# Fitting an antibody to a DUF4156 protein

An arginine sits on a helix just ahead of a loop, where the starting antibody meets it with an aspartate and two aromatic rings. It belongs to our target, a DUF4156 domain-containing protein from unclassified Betaproteobacteria. All structures and binding outcomes here are computed, not measured.

The target sequence: MYKVIPAVCLLLLSACAEPARTADSVRITFRSPGEFCEGTGRSIAIERYNMKSKGGALKEALERNNGVPVIDAITRAVYGSESKSETQAAAVGTKACLNYFRGR

The starting antibody Fv: VH: EVQLQQSGPELVKPGASVKISCKASGYIFIFYSMNWVKQSHGKNLEWIGLIFPYNGKTRYNQKFKGKATLTVDKSSRTAYMELLSLTSEDSAVYYCARDPLLSYYLQVWGAGTTVTVSS VL: DIQMTQTTSSLSASLGDRVTISCRASQDVRIFLHWYQQKPDGTVNLLIFYSDRLHSGVPSRFSGSGSGTDYSLTISNLEQEDIATYFCQQDRSGSLTFGGGTKLEIK

This is the structural model for those sequences.
């Protein structure tokens, strides 16, 4: 899982000394948050929409995310939306993903 | 395009070990778990376990604890499975397969690696 | 562990037929039931996830149904390329288990 670092801590906002590593790992792999969020992040949003639309609970989805903070953020946004299509859910999730990387 | 390229067939003696590989391409390796599935006699599918490359965490089917060891090399985007103390019952085709994100259905499958244990 | 049973191990049908393959779980698996096709050359493809959702690129003649412990995969208008073995799989318990497979052949 994420450490615990405050990957925690980055997620809880930067006063904590944690998971800059999560953000750094994404930056190392992608040229920008936009590249990640429009690709992998969008795909994650669509998957969680499919789970939600079949009656999967938010708790079941979060447990399957294995504590990855940006994926939790995407998941919570999709579950909290009134999306009626994969396209709408993807937009919701992509936005949540971008907001995660703004730190904020 | 997502691809999983598995290592070639293995012919091994009873009591030995074997390590087979699954090289991934076309996706962000660390965010998707890699699963391993055994197919005996061209028929029965058994889930062996998974590894999540992001943090290296594994989950095993209890039946395969002590038999299989799952590892990853993030830099080469390669997953490995080592099988120990081989017997004829380990002769099978072994697949690697990627889920969408620990969601436990298997979106993309490798072509399989045949392991034959004979004296 | 949740056991998955496909009581029909092989099934023969004619081109154009509607075919239904059954899968039963020993416990309620809710939405966590998926279907795979294994071609004669060993290639495995995901067909259906979450009981009835069609995976991208899968022809619309495939459909899934069921809930609780009883699930079905239906192939309408059977084509030659549908010769394969079909497996169901559950993931509700966090440990994946597969049915024994149903081999579909053309008469």
């Amino acid at each position: 899982m994420y450490k615990v670092i405050p990957a925690v801590c980055l997620l809880l906002l930067s006063a904590c000394a944690e998971p800059a590593r999560t953000a750094d790992s994404v930056r190392i792999t992608f040229r920008s948050p936009g590249e990640f969020c429009e690709g992998t992040g969008r795909s994650i949003a669509i998957e969680r929409y499919n789970m939600k639309s079949k009656g999967g609970a938010l708790k079941e989805a979060l447990e399957r995310n294995n504590g990855v903070p940006v994926i939790d953020a995407i998941t919570r946004a999709v579950y909290g939306s009134e999306s009626k299509s994969e396209t709408q859910a993807a937009a919701v999730g992509t936005k949540a993903c971008l907001n995660y990387f703004r730190g904020r | 395009e997502v691809q999983l390229q598995q290592s070639g067939p293995e012919l091994v003696k009873p009591g030995a070990s074997v390590k087979i590989s699954c090289k991934a391409s076309g996706y962000i390796f660390i965010f998707y778990s890699m699963n391993w599935v055994k197919q005996s006699h061209g028929k029965n599918l058994e889930w062996i376990g998974l590894i999540f490359p992001y943090n290296g965490k594994t989950r095993y089917n209890q039946k395969f604890k002590g038999k299989a060891t799952l590892t990853v090399d993030k830099s080469s985007r390669t997953a490995y499975m080592e099988l120990l103390s081989l017997t004829s019952e380990d002769s099978a085709v072994y697949y690697c397969a990627r889920d969408p994100l620990l969601s436990y259905y298997l979106q993309v499958w490798g072509a399989g690696t045949t392991v034959t244990v004979s004296s | 562990d949740i056991q998955m049973t496909q009581t029909t191990s092989s099934l023969s049908a004619s081109l154009g037929d509607r075919v239904t393959i059954s899968c039963r779980a020993s416990q309620d698996v809710r939405i966590f039931l998926h279907w795979y096709q294994q071609k004669p050359d060993g290639t495995v493809n995901l067909l259906i996830f979450y009981s009835d959702r069609l995976h991208s690129g899968v022809p619309s003649r495939f459909s899934g149904s069921g809930s609780g412990t009883d699930y079905s995969l239906t192939i309408s208008n059977l084509e030659q390329e549908d010769i394969a073995t079909y497996f169901c799989q559950q993931d509700r318990s966090g440990s994946l288990t597969f049915g024994g497979g149903t081999k579909l052949e053309i008469k």

Numbering is sequential along each chain. Antibody residues are marked VH or VL, and unmarked residues are the target's. Each mutant is built on and compared with the parent, the best design so far.

## VL Asp91Gly

Gain, loss or no change from VL Asp91Gly? A large predicted gain. This CDR-L3 position trades its salt bridge with our arginine, Arg64, for a backbone hydrogen bond, and VL Arg92 adds another. Removing the side chain may let Arg64 settle against the loop's backbone. This mutant becomes the parent.

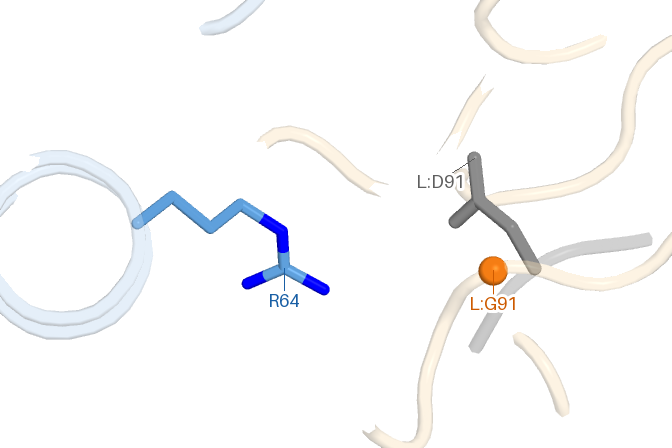
VL Asp91Gly beside Arg64, with the old side chain gray, the new one orange and target residues blue. Each close-up shows one of several predicted models, with close polar atoms joined by dashes; the text counts only contacts that most of the models share.

## VH Pro100Gln

Might VH Pro100Gln be expected to bind more poorly? No; binding should be similar. The CDR-H3 proline has no steady contact, whereas glutamine hydrogen-bonds to Ser43 and leans on Ile44. VH Phe31 loses Val68, perhaps offsetting this. The parent stays.

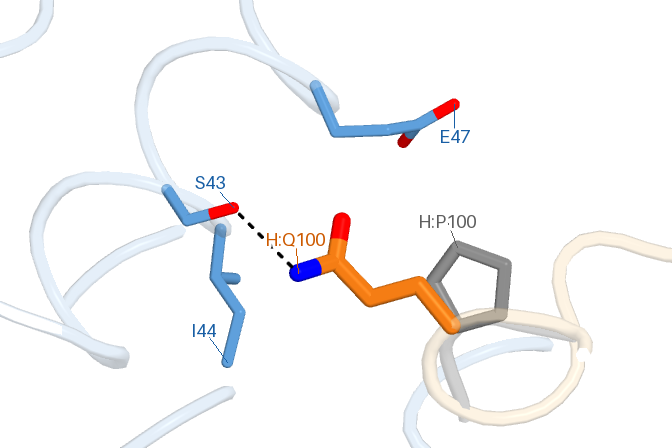
VH Pro100Gln with Ser43, Ile44 and Glu47.

## VH Ile28Thr, Leu101Phe, Leu102Ser and VL Ile31Phe

Are these four substitutions deleterious to binding? No; they are predicted to be advantageous. VH Phe101 lies along the helix at Thr40, Ser43, Ile44 and Glu47, with a backbone hydrogen bond to Arg48, whereas leucine touches Ile44, Asn65 and Ile71. In CDR-L1, VL Phe31 extends the Lys54 contact to Met51 and Gly56. VH Thr28 and VH Ser102 add hydrogen bonds to Thr40 and Asn66, respectively.

The broad rings plausibly cover more surface, but no single substitution can be credited. All four pass into the new parent.

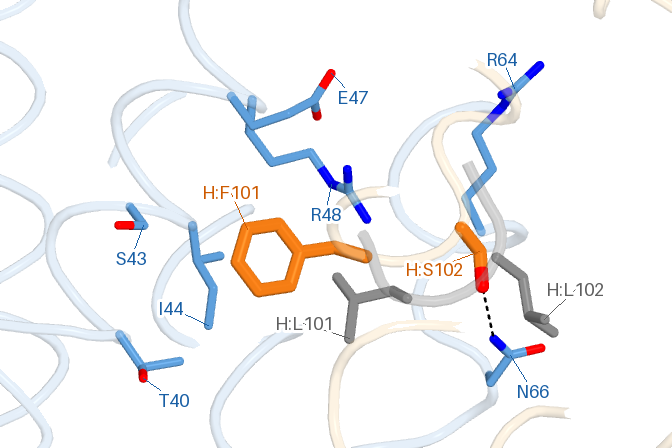
VH Leu101Phe and Leu102Ser with Thr40, Ser43, Ile44, Glu47, Arg48, Arg64 and Asn66.

## VH Tyr54Gln, VL Phe32Trp and Tyr50Ser

Does this trio improve binding, or is it a liability? It is a predicted liability. In CDR-L2, VL Tyr50 hydrogen-bonds to Glu47 and covers Asn50, Met51 and Lys54; serine keeps only Lys54. VH Gln54 merely grazes Val68, while VL Trp32 preserves contact with Met51 and Arg64. The lost tyrosines are the likelier cause, and the parent stays.

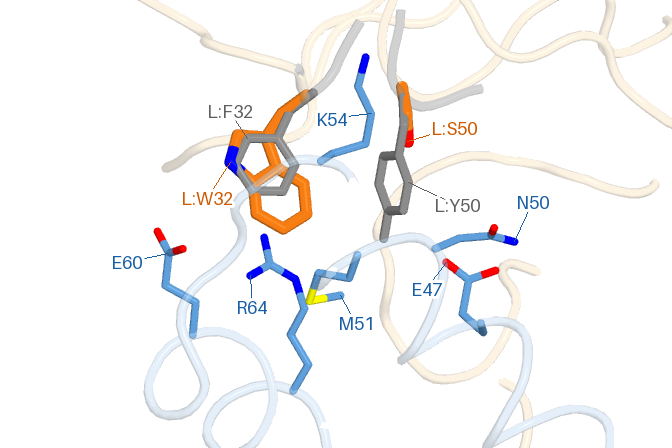
VL Tyr50Ser and Phe32Trp with Glu47, Asn50, Met51, Lys54, Glu60 and Arg64.

## VH Ser103Tyr, VL Phe31Tyr, Phe49His and Tyr50Ile

How does this mutant fare against the parent? Far worse, by prediction. VL Ile50 retains only Lys54, VL His49 in the framework lets go of Asn50, and VL Tyr31 loses Gly56. VH Tyr103 reaches Glu47 and Met51 but gives up a backbone bond to Arg64. Its ring apparently cannot make up for these losses, so none is kept.

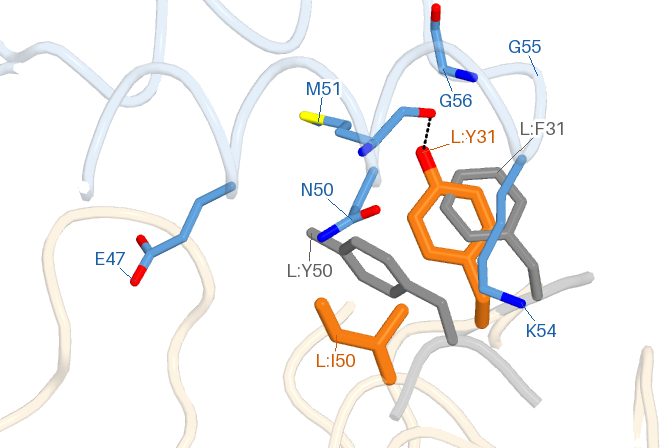
VL Phe31Tyr and Tyr50Ile with Glu47, Asn50, Met51, Lys54, Gly55 and Gly56.

## VL Asp52Ile

Gain, loss or no change from VL Asp52Ile? A computed loss. Isoleucine still touches Lys54 but cannot form the salt bridge, and three CDR-L2 neighbors lose their contacts with that lysine. The charge probably holds Lys54 against the loop, so aspartate stays.

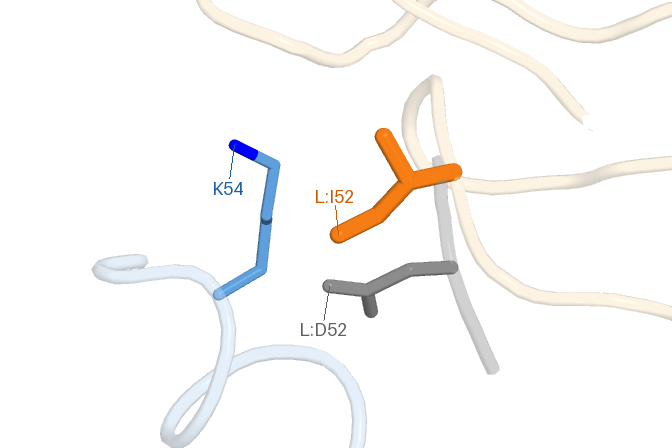
VL Asp52Ile beside Lys54.

## VH Phe101Val, Ser103Pro, VL Phe32Ile and Arg53Asn

Might this mutant be expected to bind more poorly? Yes, much more poorly. All four new residues only brush the target. VH Val101 no longer covers the Thr40–Glu47 stretch, VH Pro103 loses the backbone bond to Arg64, VL Ile32 leaves Met51 and Arg64, and VL Asn53 drops hydrogen bonds to Asn50 and Ser53. Shorter reach may explain much of this. We keep the parent.

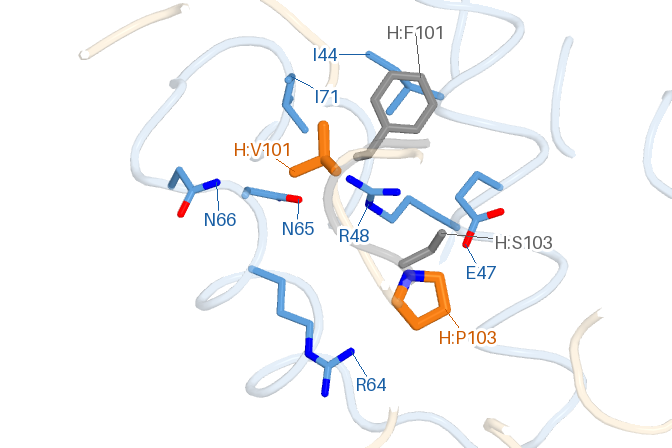
VH Phe101Val and Ser103Pro with Ile44, Glu47, Arg48, Arg64, Asn65, Asn66 and Ile71.

## VH Thr28Ile, Phe101Tyr and VL Phe31Gln

Is this combination deleterious? Yes, in the prediction. VH Tyr101 keeps most of phenylalanine's contacts, but both it and VH Ile28 lose Thr40. VL Gln31 holds Lys54 without Met51 or Gly56, suggesting that a polar chain covers this patch less well than a ring. The parent stands.

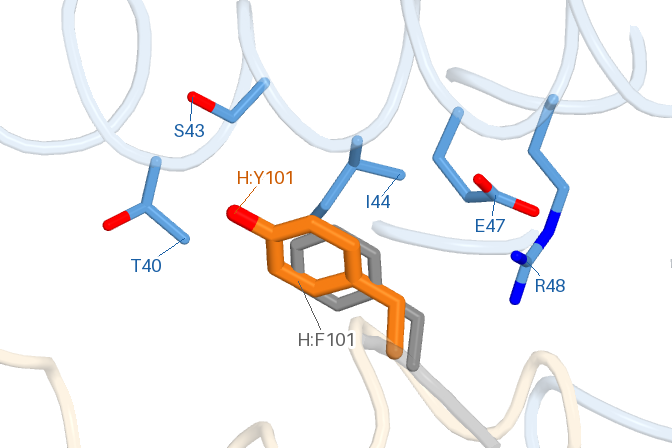
VH Phe101Tyr with Thr40, Ser43, Ile44, Glu47 and Arg48.

## VH Phe101Asn, Ser103Thr, VL Phe32Gln and Gly91Gln

Do these substitutions improve binding, or are they a liability? They are modelled as a severe liability. VH Asn101 hardly reaches the helix, and VH Thr103 trades its Arg64 bond for contact with Ile44 and Glu47. VL Gln32 hydrogen-bonds to Arg64 but leaves Met51, while VL Gln91 makes only glancing contact. Polar groups seem a poor exchange for the two rings, and the mutant is dropped.

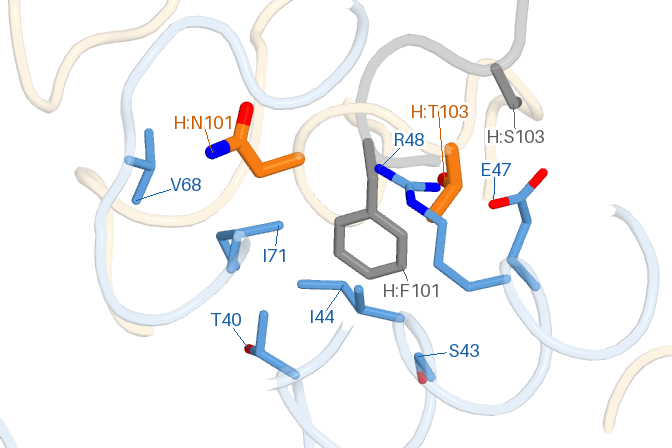
VH Phe101Asn and Ser103Thr with Thr40, Ser43, Ile44, Glu47, Arg48, Val68 and Ile71.

## VH Thr28Leu

How does VH Thr28Leu compare with the parent? About equally, as computed. This CDR-H1 position gives up Phe30 and the hydrogen bond to Thr40, resting against Phe36 instead, while VH Phe31 picks up Thr40. The hydrogen bond therefore looks replaceable, though threonine stays.

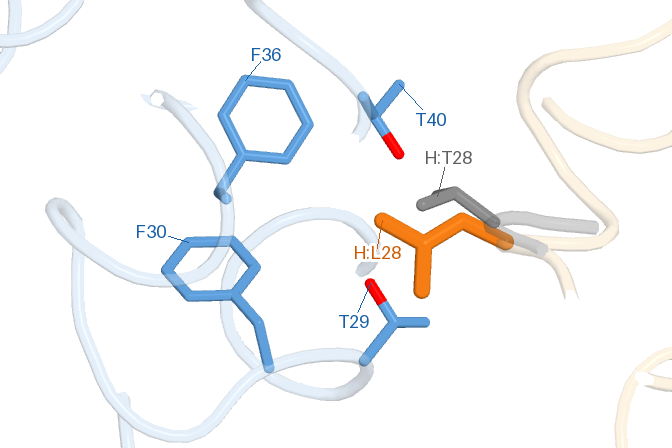
VH Thr28Leu with Thr29, Phe30, Phe36 and Thr40.

## VH Phe101Leu, Tyr104Phe, VL Arg30Asn and Tyr50His

Gain, loss or no change from these four? A large predicted loss. VH Leu101 touches just Ile44 and Ile71, VL Asn30 forfeits the salt bridge with Glu60, and VL His50 keeps only Lys54. VH Phe104 still lies against Arg64, making it the least likely culprit. The parent stays.

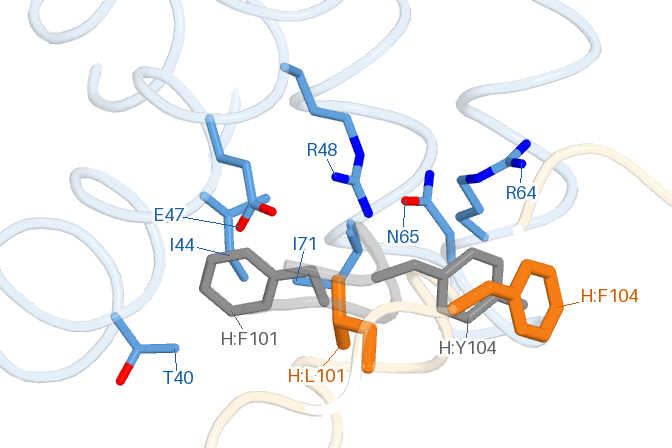
VH Phe101Leu and Tyr104Phe with Thr40, Ile44, Glu47, Arg48, Arg64, Asn65 and Ile71.

## VL Tyr50His

Might VL Tyr50His alone be expected to bind more poorly? Yes, poorer binding is expected. Histidine meets Asn50 and Met51 but loses Lys54 and Glu47, hydrogen bond included. Tyrosine's longer, hydroxyl-tipped side chain seems needed to span all four, and it is retained.

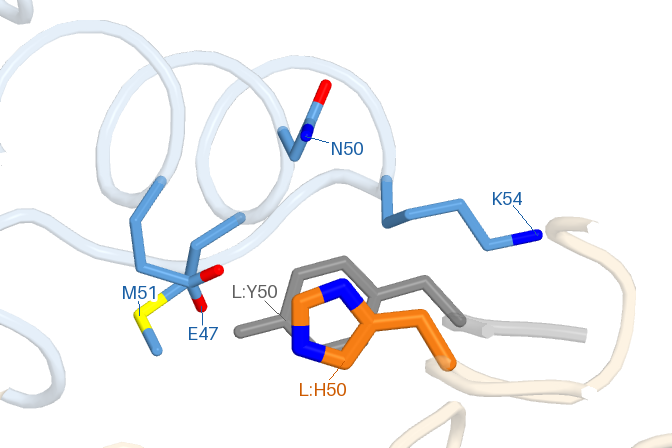
VL Tyr50His with Glu47, Asn50, Met51 and Lys54.

## VL Ser51Glu

Is VL Ser51Glu deleterious? No, it is predicted to be neutral. A hydrogen bond to Lys54 becomes a salt bridge, while VL Tyr50 loses touch with that lysine. With VL Asp52 already pairing the charge, a second acid may add little. Serine stays.

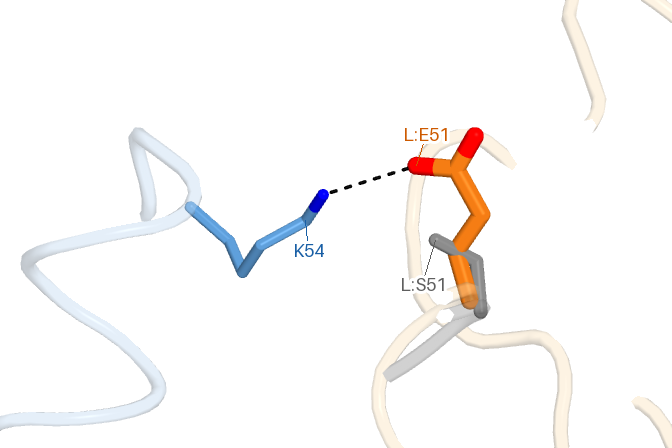
VL Ser51Glu beside Lys54.

## VH Thr28Ser, Tyr105Thr, VL Phe31Tyr and Tyr50Asp

Does this set improve binding, or is it a liability? It is a large computed liability. VH Thr105 and VL Asp50 each give up a tyrosine hydrogen bond to Glu47, and aspartate may also repel that glutamate. VH Ser28 loses Thr40, and VL Tyr31 holds only Lys54. The blame cannot be divided, and the parent remains.

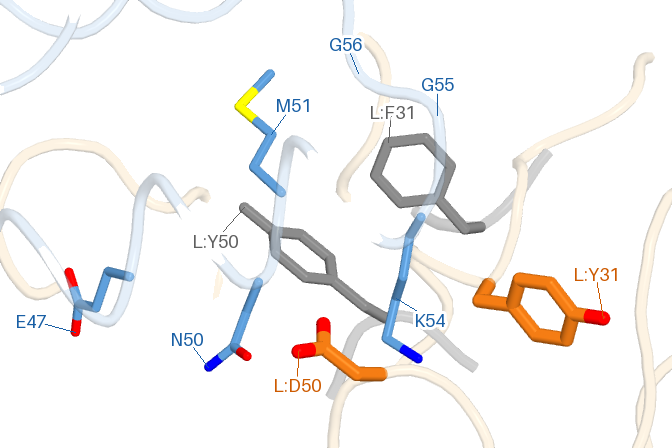
VL Tyr50Asp and Phe31Tyr with Glu47, Asn50, Met51, Lys54, Gly55 and Gly56.

## VH Phe31Leu, Ser102Leu and VL Arg53Lys

How does this mutant fare against the parent? It is predicted to fare better. In CDR-H1, VH Leu31 keeps Phe36 and Val68 and exchanges Val70 and Ile71 for Val26, which VH Ile30 and VH Tyr54 now also reach. VH Leu102 rests against Asn66, giving up serine's hydrogen bonds. VL Lys53 preserves the bonds to Asn50 and Ser53 and adds packing against Asn50.

The new nonpolar cluster around Val26 may explain the gain, though no substitution is isolated. All three enter the new parent.

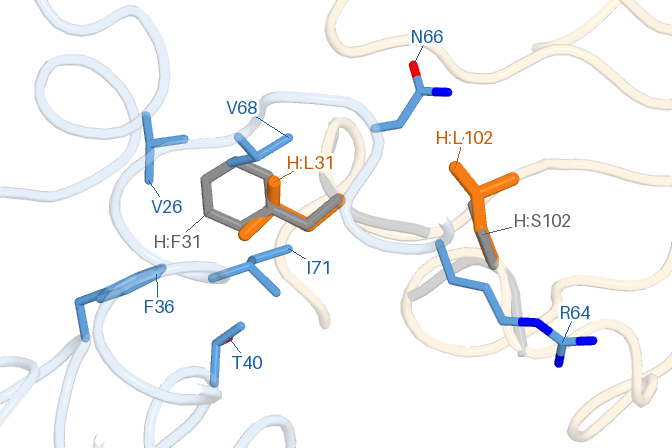
VH Phe31Leu and Ser102Leu with Val26, Phe36, Thr40, Arg64, Asn66, Val68 and Ile71.

## VL Phe49Val, Gly91Ile and Arg92Gln

Gain, loss or no change from this trio? A large predicted loss. None of the new residues makes steady contact, so VL Phe49's hold on Asn50 and VL Gly91's backbone bond to Arg64 both disappear. Isoleucine may obstruct the approach that glycine allows. The parent stays.

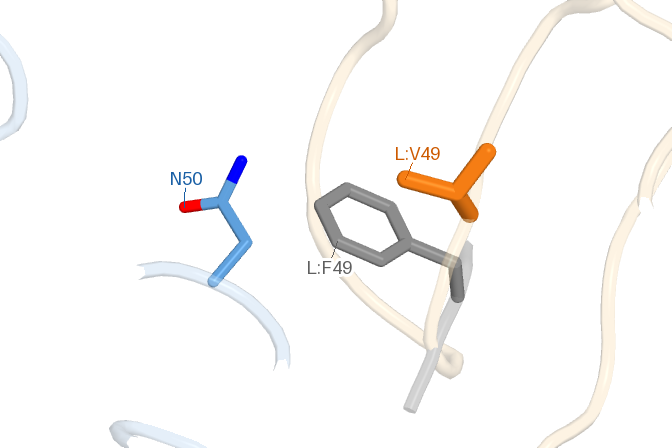
VL Phe49Val beside Asn50.

## VH Thr28Leu, Tyr32His, Leu102Ser and VL Phe31Gly

Might this mutant be expected to bind more poorly? Yes, it should. VL Gly31 abandons Met51, Lys54 and Gly56, and VH His32 loses a faint contact with Ser43. VH Ser102 regains its Asn66 bond, while VH Leu28 trades Thr29 and Thr40 for Ile28, Phe30 and Phe36. VH Ile30 and VH Leu31 also leave Val26, which may matter alongside the missing ring. Nothing is carried forward.

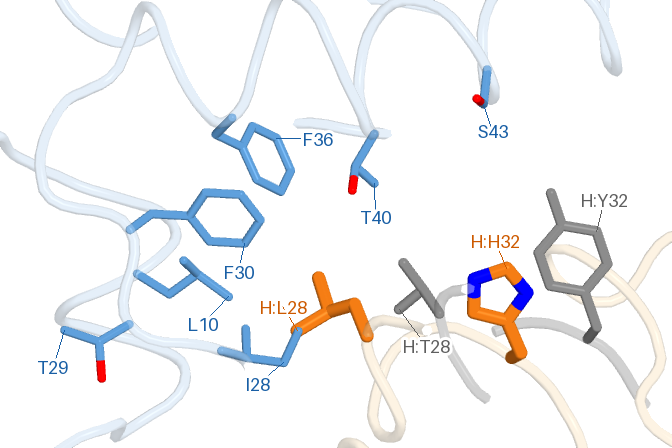
VH Thr28Leu and Tyr32His with Leu10, Ile28, Thr29, Phe30, Phe36, Thr40 and Ser43.

## VH Leu31Pro

Is VH Leu31Pro deleterious? Yes, according to the prediction. Leucine nestles among Val26, Phe36 and Val68, whereas proline only skims Phe36, Thr40 and Ile71, and VH Ile30 loses Val26 too. Proline is probably too short and rigid to fill this patch, so leucine stays.

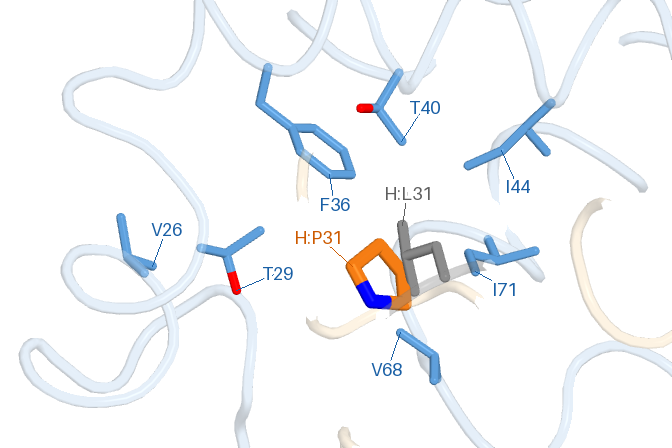
VH Leu31Pro with Val26, Thr29, Phe36, Thr40, Ile44, Val68 and Ile71.

## The resulting design

The best design overall is the mutant made with VH Phe31Leu, Ser102Leu and VL Arg53Lys. It has a confidently modelled interface and is predicted to bind far better than the start, from which it differs by VH Ile28Thr, Phe31Leu and Leu101Phe, and VL Ile31Phe, Arg53Lys and Asp91Gly.

Its sequence: VH: EVQLQQSGPELVKPGASVKISCKASGYTFILYSMNWVKQSHGKNLEWIGLIFPYNGKTRYNQKFKGKATLTVDKSSRTAYMELLSLTSEDSAVYYCARDPFLSYYLQVWGAGTTVTVSS VL: DIQMTQTTSSLSASLGDRVTISCRASQDVRFFLHWYQQKPDGTVNLLIFYSDKLHSGVPSRFSGSGSGTDYSLTISNLEQEDIATYFCQQGRSGSLTFGGGTKLEIK

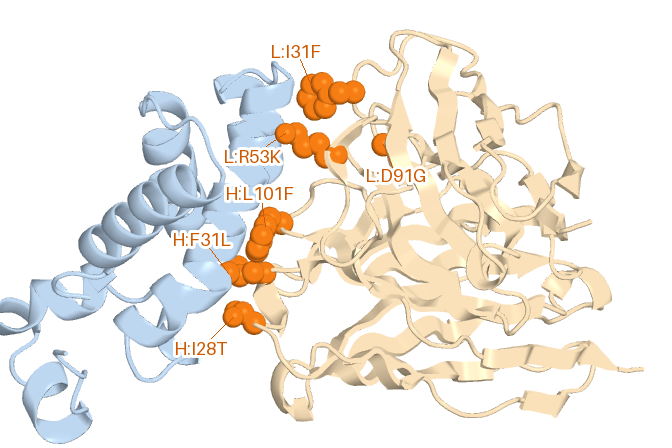
The final complex, with the target pale blue, the antibody pale orange and side chains that differ from the start as orange spheres.

## What does this target want from a binder?

Single substitutions give the firmest guidance. The predictions favor glycine at VL 91, leaving the backbone open to Arg64; tyrosine at VL 50, spanning Glu47 to Lys54; aspartate at VL 52, pairing with Lys54; and leucine over proline at VH 31, against Val26, Phe36 and Val68.

Less certainly, since the evidence comes from combined substitutions, they favor phenylalanine at VH 101 along the Thr40–Glu47 stretch, and at VL 31, 32 and 49 against Met51, Arg64 and Asn50, respectively. The better-scoring designs also keep VH Tyr105 at Glu47, VH Ser103 near Arg64, VL Arg30 at Glu60, and a long hydrogen-bond donor at VL 53 for Asn50 and Ser53.

There is some latitude at VH 28, VH 100 and VL 51, where new contacts bring no predicted gain. The predictions argue against putting a side chain on VL 91, removing the charge at VL 52, or swapping the rings that cover the helices for small or polar residues.